# Fitting a minibinder to a DsbD N-terminal domain protein

The starting design is a helical minibinder of 72 residues that rests its second and third helices against its target, a thiol:disulfide interchange protein DsbD N-terminal domain-containing protein from Acidobacteriota. All structures and binding outcomes here are computed predictions, not measurements.

Target sequence: MMKTFLAAGVLAATAAGADWSAPVEVRHDDQRCVTYRARAAGGYLSVEAVHDEGWHTYAFDNRVRALEKLAGRQSTGIDRPTELKVSGVELDGPWHQSAPKDASKPELLWFTWVFSGRAVFMAKLKGSAAGPVRISIRGQACTESTCKEINATLEVPAPDAGSGAPPAEWSGLIPVR

Starting design: MSEEFEKLFDEQVEKISEDLKDVEDEEFFLSLLERAAVKFLAANLAAGVITFKEYVESFFRMKKQVEEEHNQ

Backbone model:
Amino acid sequence: MMKTFLAAGVLAATAAGADWSAPVEVRHDDQRCVTYRARAAGGYLSVEAVHDEGWHTYAFDNRVRALEKLAGRQSTGIDRPTELKVSGVELDGPWHQSAPKDASKPELLWFTWVFSGRAVFMAKLKGSAAGPVRISIRGQACTESTCKEINATLEVPAPDAGSGAPPAEWSGLIPVR
Amino acid sequence: MSEEFEKLFDEQVEKISEDLKDVEDEEFFLSLLERAAVKFLAANLAAGVITFKEYVESFFRMKKQVEEEHNQ
Repeated sequence: MMKTFLAAGVLAATAAGADWSAPVEVRHDDQRCVTYRARAAGGYLSVEAVHDEGWHTYAFDNRVRALEKLAGRQSTGIDRPTELKVSGVELDGPWHQSAPKDASKPELLWFTWVFSGRAVFMAKLKGSAAGPVRISIRGQACTESTCKEINATLEVPAPDAGSGAPPAEWSGLIPVR
Repeated sequence: MSEEFEKLFDEQVEKISEDLKDVEDEEFFLSLLERAAVKFLAANLAAGVITFKEYVESFFRMKKQVEEEHNQ
């Protein structure tokens, strides 16, 4: 019984600095909508959302933004915002998000702000992790014709002990209102 | 607004609601219902079947009915 095969499942792909979570795909039937992954490094918690073509998710503060545009008028509907809930570690301040794109249809009283392509969300960490770090993701992913409910969980690799300069992308992010 | 259009829209809302009957999350259900209703009304607005005032009135009549059914 000679089996000469490598232990083929083992690639040391995560040497220094590669500590992203396993990606979680949100799928609608056979179609991938958006893929999330997260990491905790340097005193920051980062979430990446990569949207497949035609798919969007919505700004964390989509409701606040829409109500401002309505200026007291009654809403015709508000796309469900992205919501991140973190356990196992405390955050220091609000989430910061990639600048969402205005996809409103003012002629229909429909005001909405979207993420497409690659979006990044970051928050500062307060202190050390108290246990396993998890992120619960709620919201919706939509095309022009269909939507998929988002209910996903990321298992975040243990934070390093670091504190330091903010990650390069931090300065381009906008505080959630 | 014609009584015929009101009946047509109400029938459309009932069809949408039936298509969404298995959606358990209330916020997601409402978001889908609103999107589908806006799509239907917007098509009729663009086709000149209804005015913008009628668009607004029809949508908010639906919203009120849905809220009343949930509040009982």

The binder's Asp25, in the loop before helix 2, and nearby Glu27 pair with target arginines, while its Phe28, Ser31 and Leu32 meet the target's strands. Further along helix 2, Arg35 forms a salt bridge with target Asp79 and joins Glu34 and Val38 around target Trp110. Helix 3 lays aromatic side chains across the target loops containing Gln74 to Thr76, Leu108 and Leu109.

## Helix 3 and the start of helix 2

Under F60L, in helix 3, predicted affinity for the target goes up. Phe60 lies against target Gln74 and Ser75, whereas leucine keeps only the Gln74 contact. A smaller hydrophobic side chain may fit this polar loop more comfortably than a rigid ring, even though it touches less. F60L is carried forward.

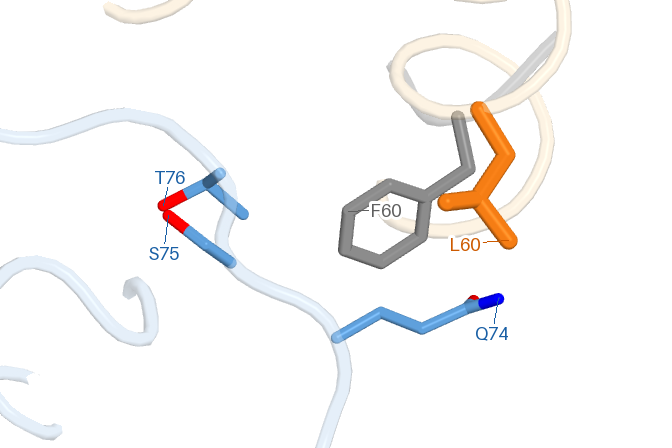
F60L beside target Gln74, Ser75 and Thr76, with the old side chain gray, the new one orange and target residues blue. In every panel, a dashed line is a polar contact in that particular model; the text follows the consensus of the predictions, so the two can differ.

The prediction for E27D with S31L, both in helix 2, is a large setback. Beforehand, Glu27 forms salt bridges with target Arg63 and Arg80, and Ser31 hydrogen-bonds to target Gln140. Afterward, the binder cannot be placed reliably. Aspartate has a shorter reach, and leucine replaces a hydroxyl with nonpolar bulk, but this candidate alone cannot separate their effects. Neither is kept.

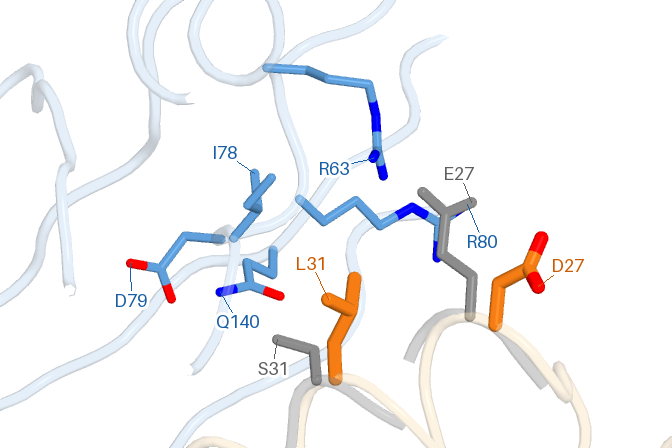
E27D and S31L near target Arg63, Arg80 and Gln140.

After K63N, the binder is expected to lose much affinity relative to the best design so far. Lys63, in helix 3, only grazes target Ser75 and Thr76, and asparagine makes no lasting contact. Elsewhere, binder Val38 gains target Thr76, but Glu27 loses its bridge to target Arg63, and Glu34 leaves target Gly77 and Trp110. Lysine may help position helix 2 indirectly, and it stays.

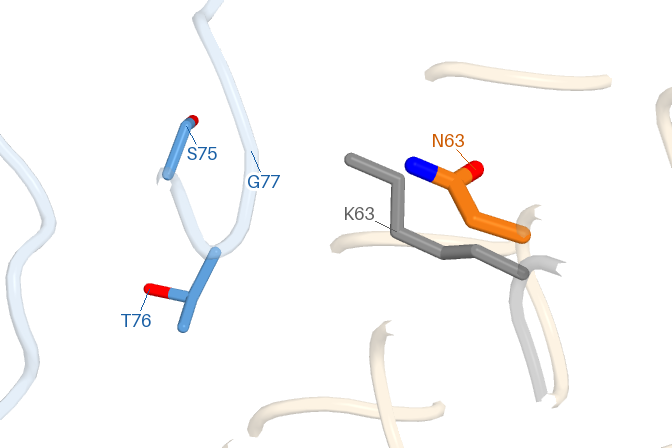
K63N beside target Ser75, Thr76 and Gly77.

Under V56E and L60F, both in helix 3, modeled affinity goes down. Position 56 skims target Leu109 as either residue. The restored Phe60 touches target Ser75 and Thr76 as well as Gln74, while binder Glu34 loses target Trp110. Undoing the favorable F60L plausibly contributes to the loss, leaving the role of V56E uncertain. Both mutations are dropped.

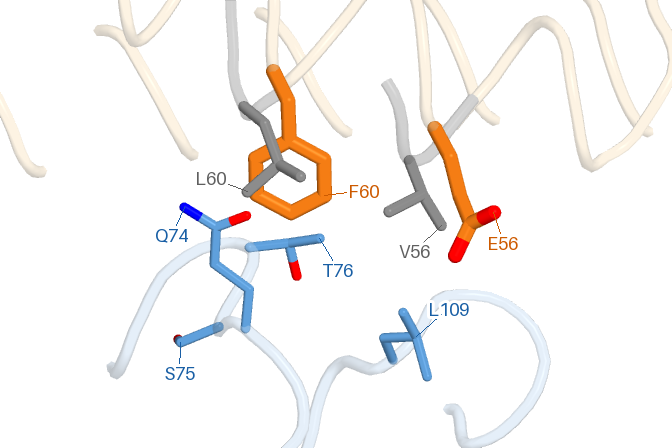
V56E and L60F with target Gln74, Ser75, Thr76 and Leu109.

## The binder's loop and the target's strands

For D25E, the predicted result is a large setback. In the best design so far, the loop residue Asp25 bridges target Arg80 and Arg138 while lying against the like-charged Glu149. Glutamate preserves the charge, yet the modeled complex becomes uncertain. The site seems to require precise placement, and a longer side chain may disturb the balance of attraction and repulsion. Asp25 stays.

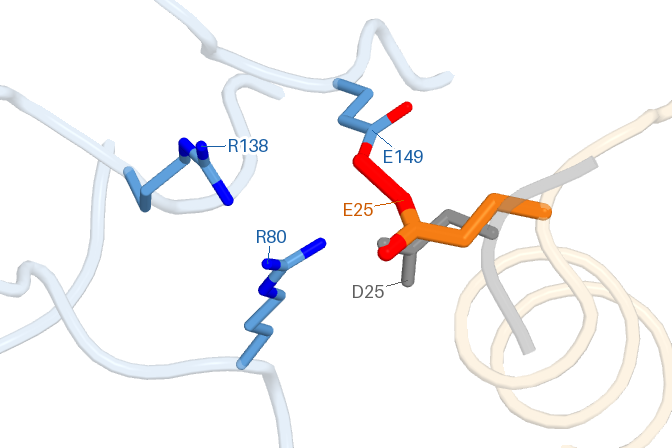
D25E among target Arg80, Arg138 and Glu149.

After F28H and E34L, both in helix 2, the binder shows a steep loss in computed affinity. Phe28 normally covers target Gln140, Cys147, Lys148 and Glu149, and Glu34 rests against target Gly77 and Trp110. The candidate has no dependable binding geometry. A smaller, more polar histidine may cover the strands poorly, although replacing Glu34 could also matter. The pair is discarded.

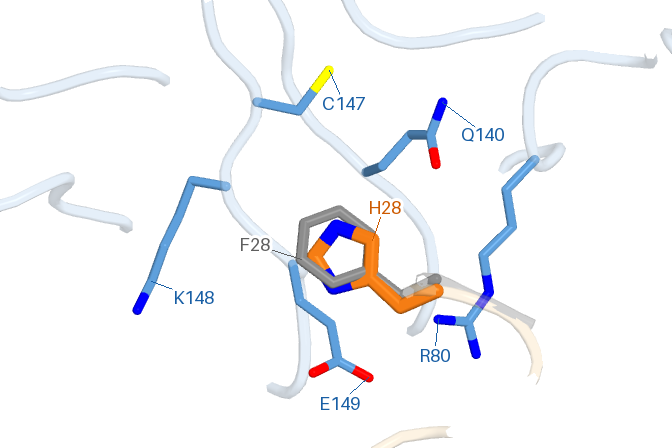
F28H, laid onto the earlier design's pose, with target Arg80, Gln140 and Cys147 to Glu149.

## Charged positions in and around the interface

Under E57S, predicted affinity holds about steady. Neither glutamate nor serine at this helix 3 position keeps contact with the target, which is consistent with the charge being dispensable. With no clear gain, Glu57 remains.

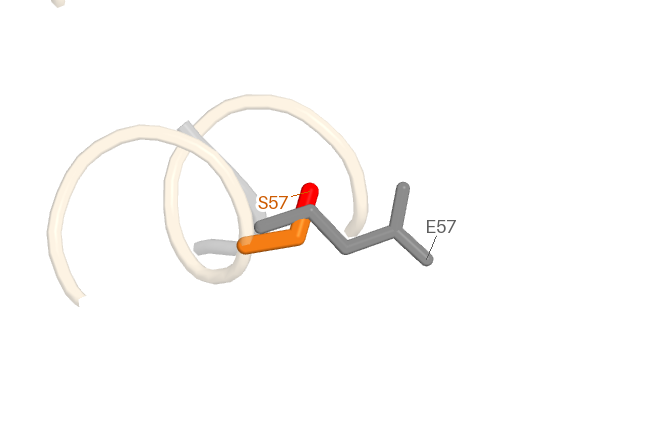
E57S, with no target residue close enough to draw.

The prediction for E27D alone is a roughly neutral change. The shorter aspartate gives up the salt bridges to target Arg63 and Arg80, so these appear to add little, perhaps because water competes for the charges. This also suggests that the earlier loss with E27D and S31L comes from S31L or from the combination. Glu27 is retained.

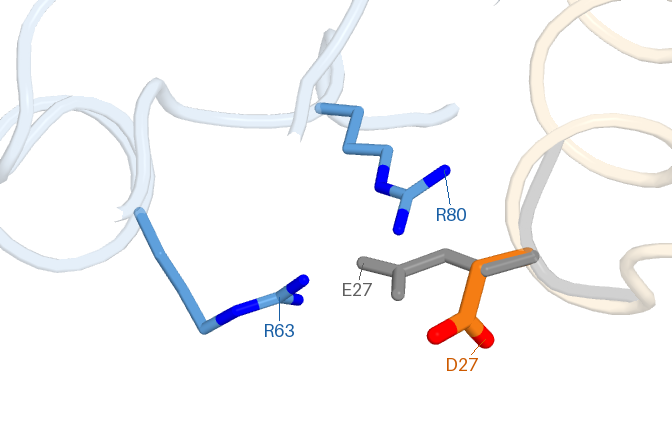
E27D near target Arg63 and Arg80.

After K63E, the binder is predicted to fall far below the best design so far. As with asparagine, the light touch on target Ser75 and Thr76 disappears, binder Glu27 loses target Arg63, and binder Glu34 loses target Gly77 and Trp110. Since neutral and acidic replacements fare alike, the missing lysine is a likelier cause than the added negative charge. Lys63 stays.

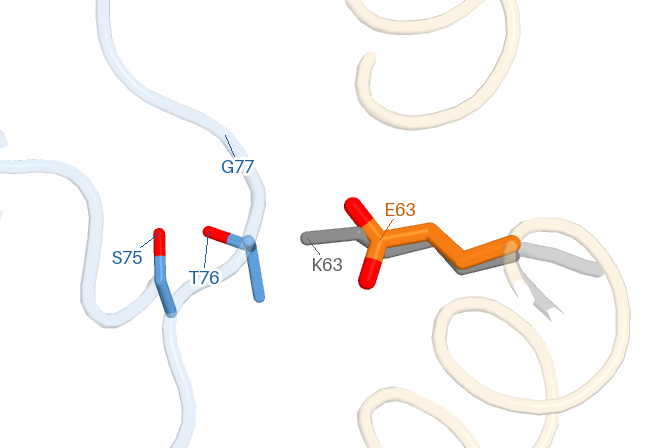
K63E beside target Ser75, Thr76 and Gly77.

Under D25W and L32M, computed affinity drops sharply. Tryptophan cannot reproduce the salt bridges from Asp25 to target Arg80 and Arg138, and methionine puts a longer, more flexible chain where Leu32 meets target Cys147. The new contacts are unknown because no trustworthy placement emerges. The D25E result makes position 25 a likely cause, without clearing L32M. Neither is kept.

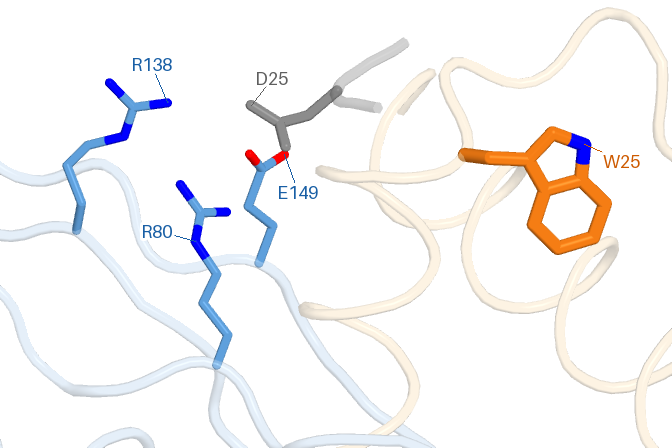
D25W, laid onto the earlier design's pose, with target Arg80, Arg138 and Glu149.

For S17T in helix 1 with K53E in helix 3, the predicted result is an improvement. Neither position holds a target contact before or after, so contacts do not explain the gain. An added methyl group or a reversed charge could influence the binder's own structure or electrostatics, but neither mutation can be credited alone. Both are carried forward with F60L.

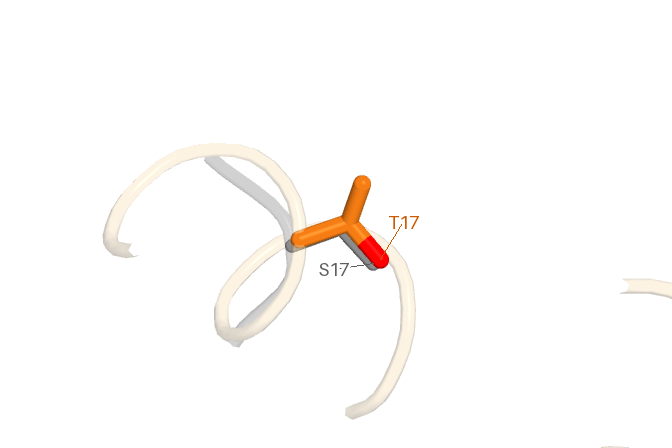
S17T, with no target residue near enough to show.

## The aromatic contacts and their neighbors

After F28W and L32N, the binder shows a large predicted loss against the best design so far. Phe28 and Leu32, a turn apart in helix 2, both touch target Cys147, with the ring also covering Gln140, Lys148 and Glu149. The candidate finds no convincing position on the target. Tryptophan may be too bulky, asparagine too polar, or both, and the original pair stays.

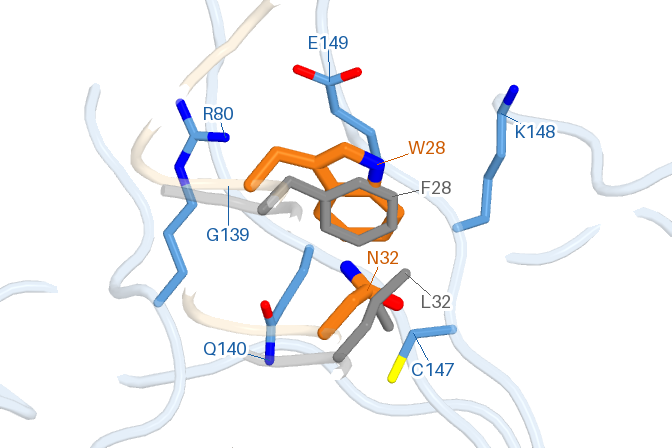
F28W and L32N near target Arg80, Gln140 and Cys147 to Glu149.

Under L45I and Y55I, expected affinity falls steeply. Leu45, in helix 2, only brushes target Leu108. Tyr55, in helix 3, lies against target Thr76 and Leu108 and hydrogen-bonds to the Leu108 backbone. The mutated complex is too uncertain to read, but isoleucine has neither the ring nor the hydroxyl of tyrosine. Y55I is thus the likelier cause, though it is not isolated. Both are dropped.

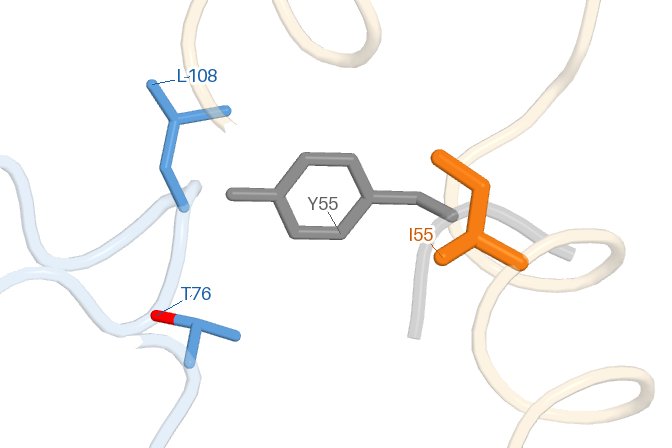
Y55I, laid onto the earlier design's pose, with target Thr76 and Leu108.

The prediction for S58N, in helix 3, is a large improvement. Neither serine nor asparagine here engages the target persistently, but binder Val56 now rests against target Gln74. Asparagine may subtly change how helix 3 sits and bring Val56 toward that loop, so the benefit appears indirect. S58N is carried forward.

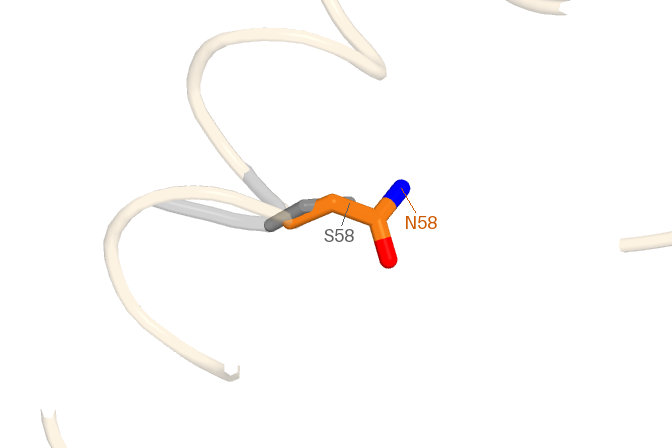
S58N, with no target residue close enough to draw.

After F52N and Y55E, both in helix 3, the binder is expected to lose much of its affinity. Phe52 ordinarily covers target Leu109, beside the contacts of Tyr55 with target Thr76 and Leu108. With both rings gone, no reliable bound arrangement is found. An amide and an acid are probably poor partners for these leucines, although their separate effects are unknown. Neither is kept.

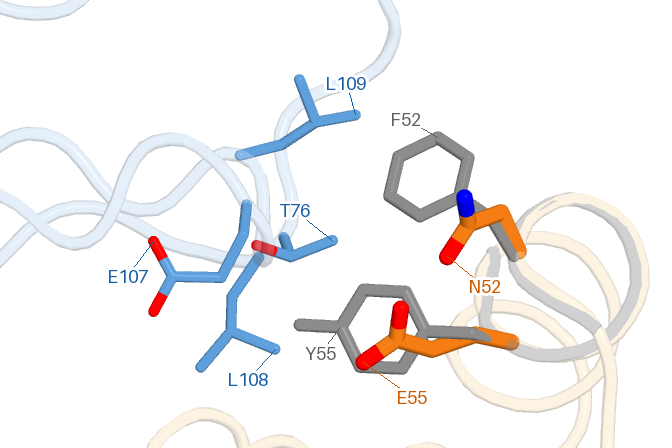
F52N and Y55E near target Thr76, Glu107, Leu108 and Leu109.

## What the whole interface favors

The best design overall carries S17T, K53E, S58N and F60L. It has a confidently modeled interface and is predicted to bind far better than the start.

Final design: MSEEFEKLFDEQVEKITEDLKDVEDEEFFLSLLERAAVKFLAANLAAGVITFEEYVENFLRMKKQVEEEHNQ

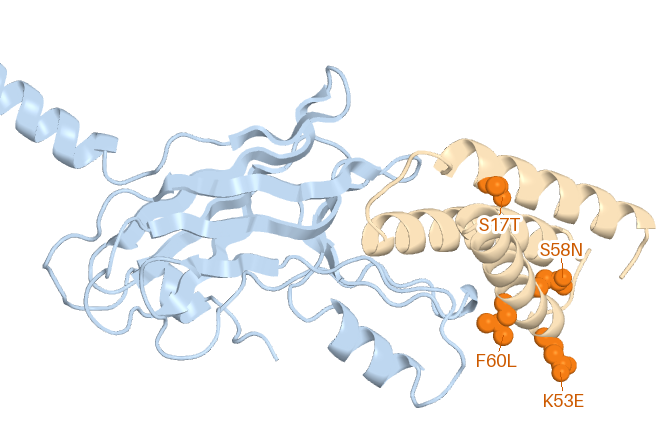
The final complex, with the target pale blue, the binder pale orange and side chains that differ from the start as orange spheres.

Along the target's strands, the predictions favor a short acid at binder position 25 for target Arg80 and Arg138, phenylalanine and leucine at 28 and 32 over target Cys147, and a small hydrogen-bonding residue at 31 for target Gln140. Binder Glu34, Arg35 and Val38 surround target Trp110, with Arg35 also bridging to target Asp79. The target's Leu108 and Leu109 are matched by binder Tyr55 and Phe52. Of these preferences, only Asp25 rests on a single mutation; Arg35 and Val38 are untested, and the rest come from paired changes.

Near the target loop from Gln74 to Thr76, the predictions prefer leucine to phenylalanine at binder position 60 and favor keeping Lys63. Away from direct contact, they favor Asn58 and the pairing of Thr17 with Glu53, while aspartate at 27 and serine at 57 are tolerated without gain. They argue against lengthening Asp25, replacing Lys63, putting nonpolar bulk at 31, or resizing the aromatic contacts at 28, 52 and 55 or making them polar.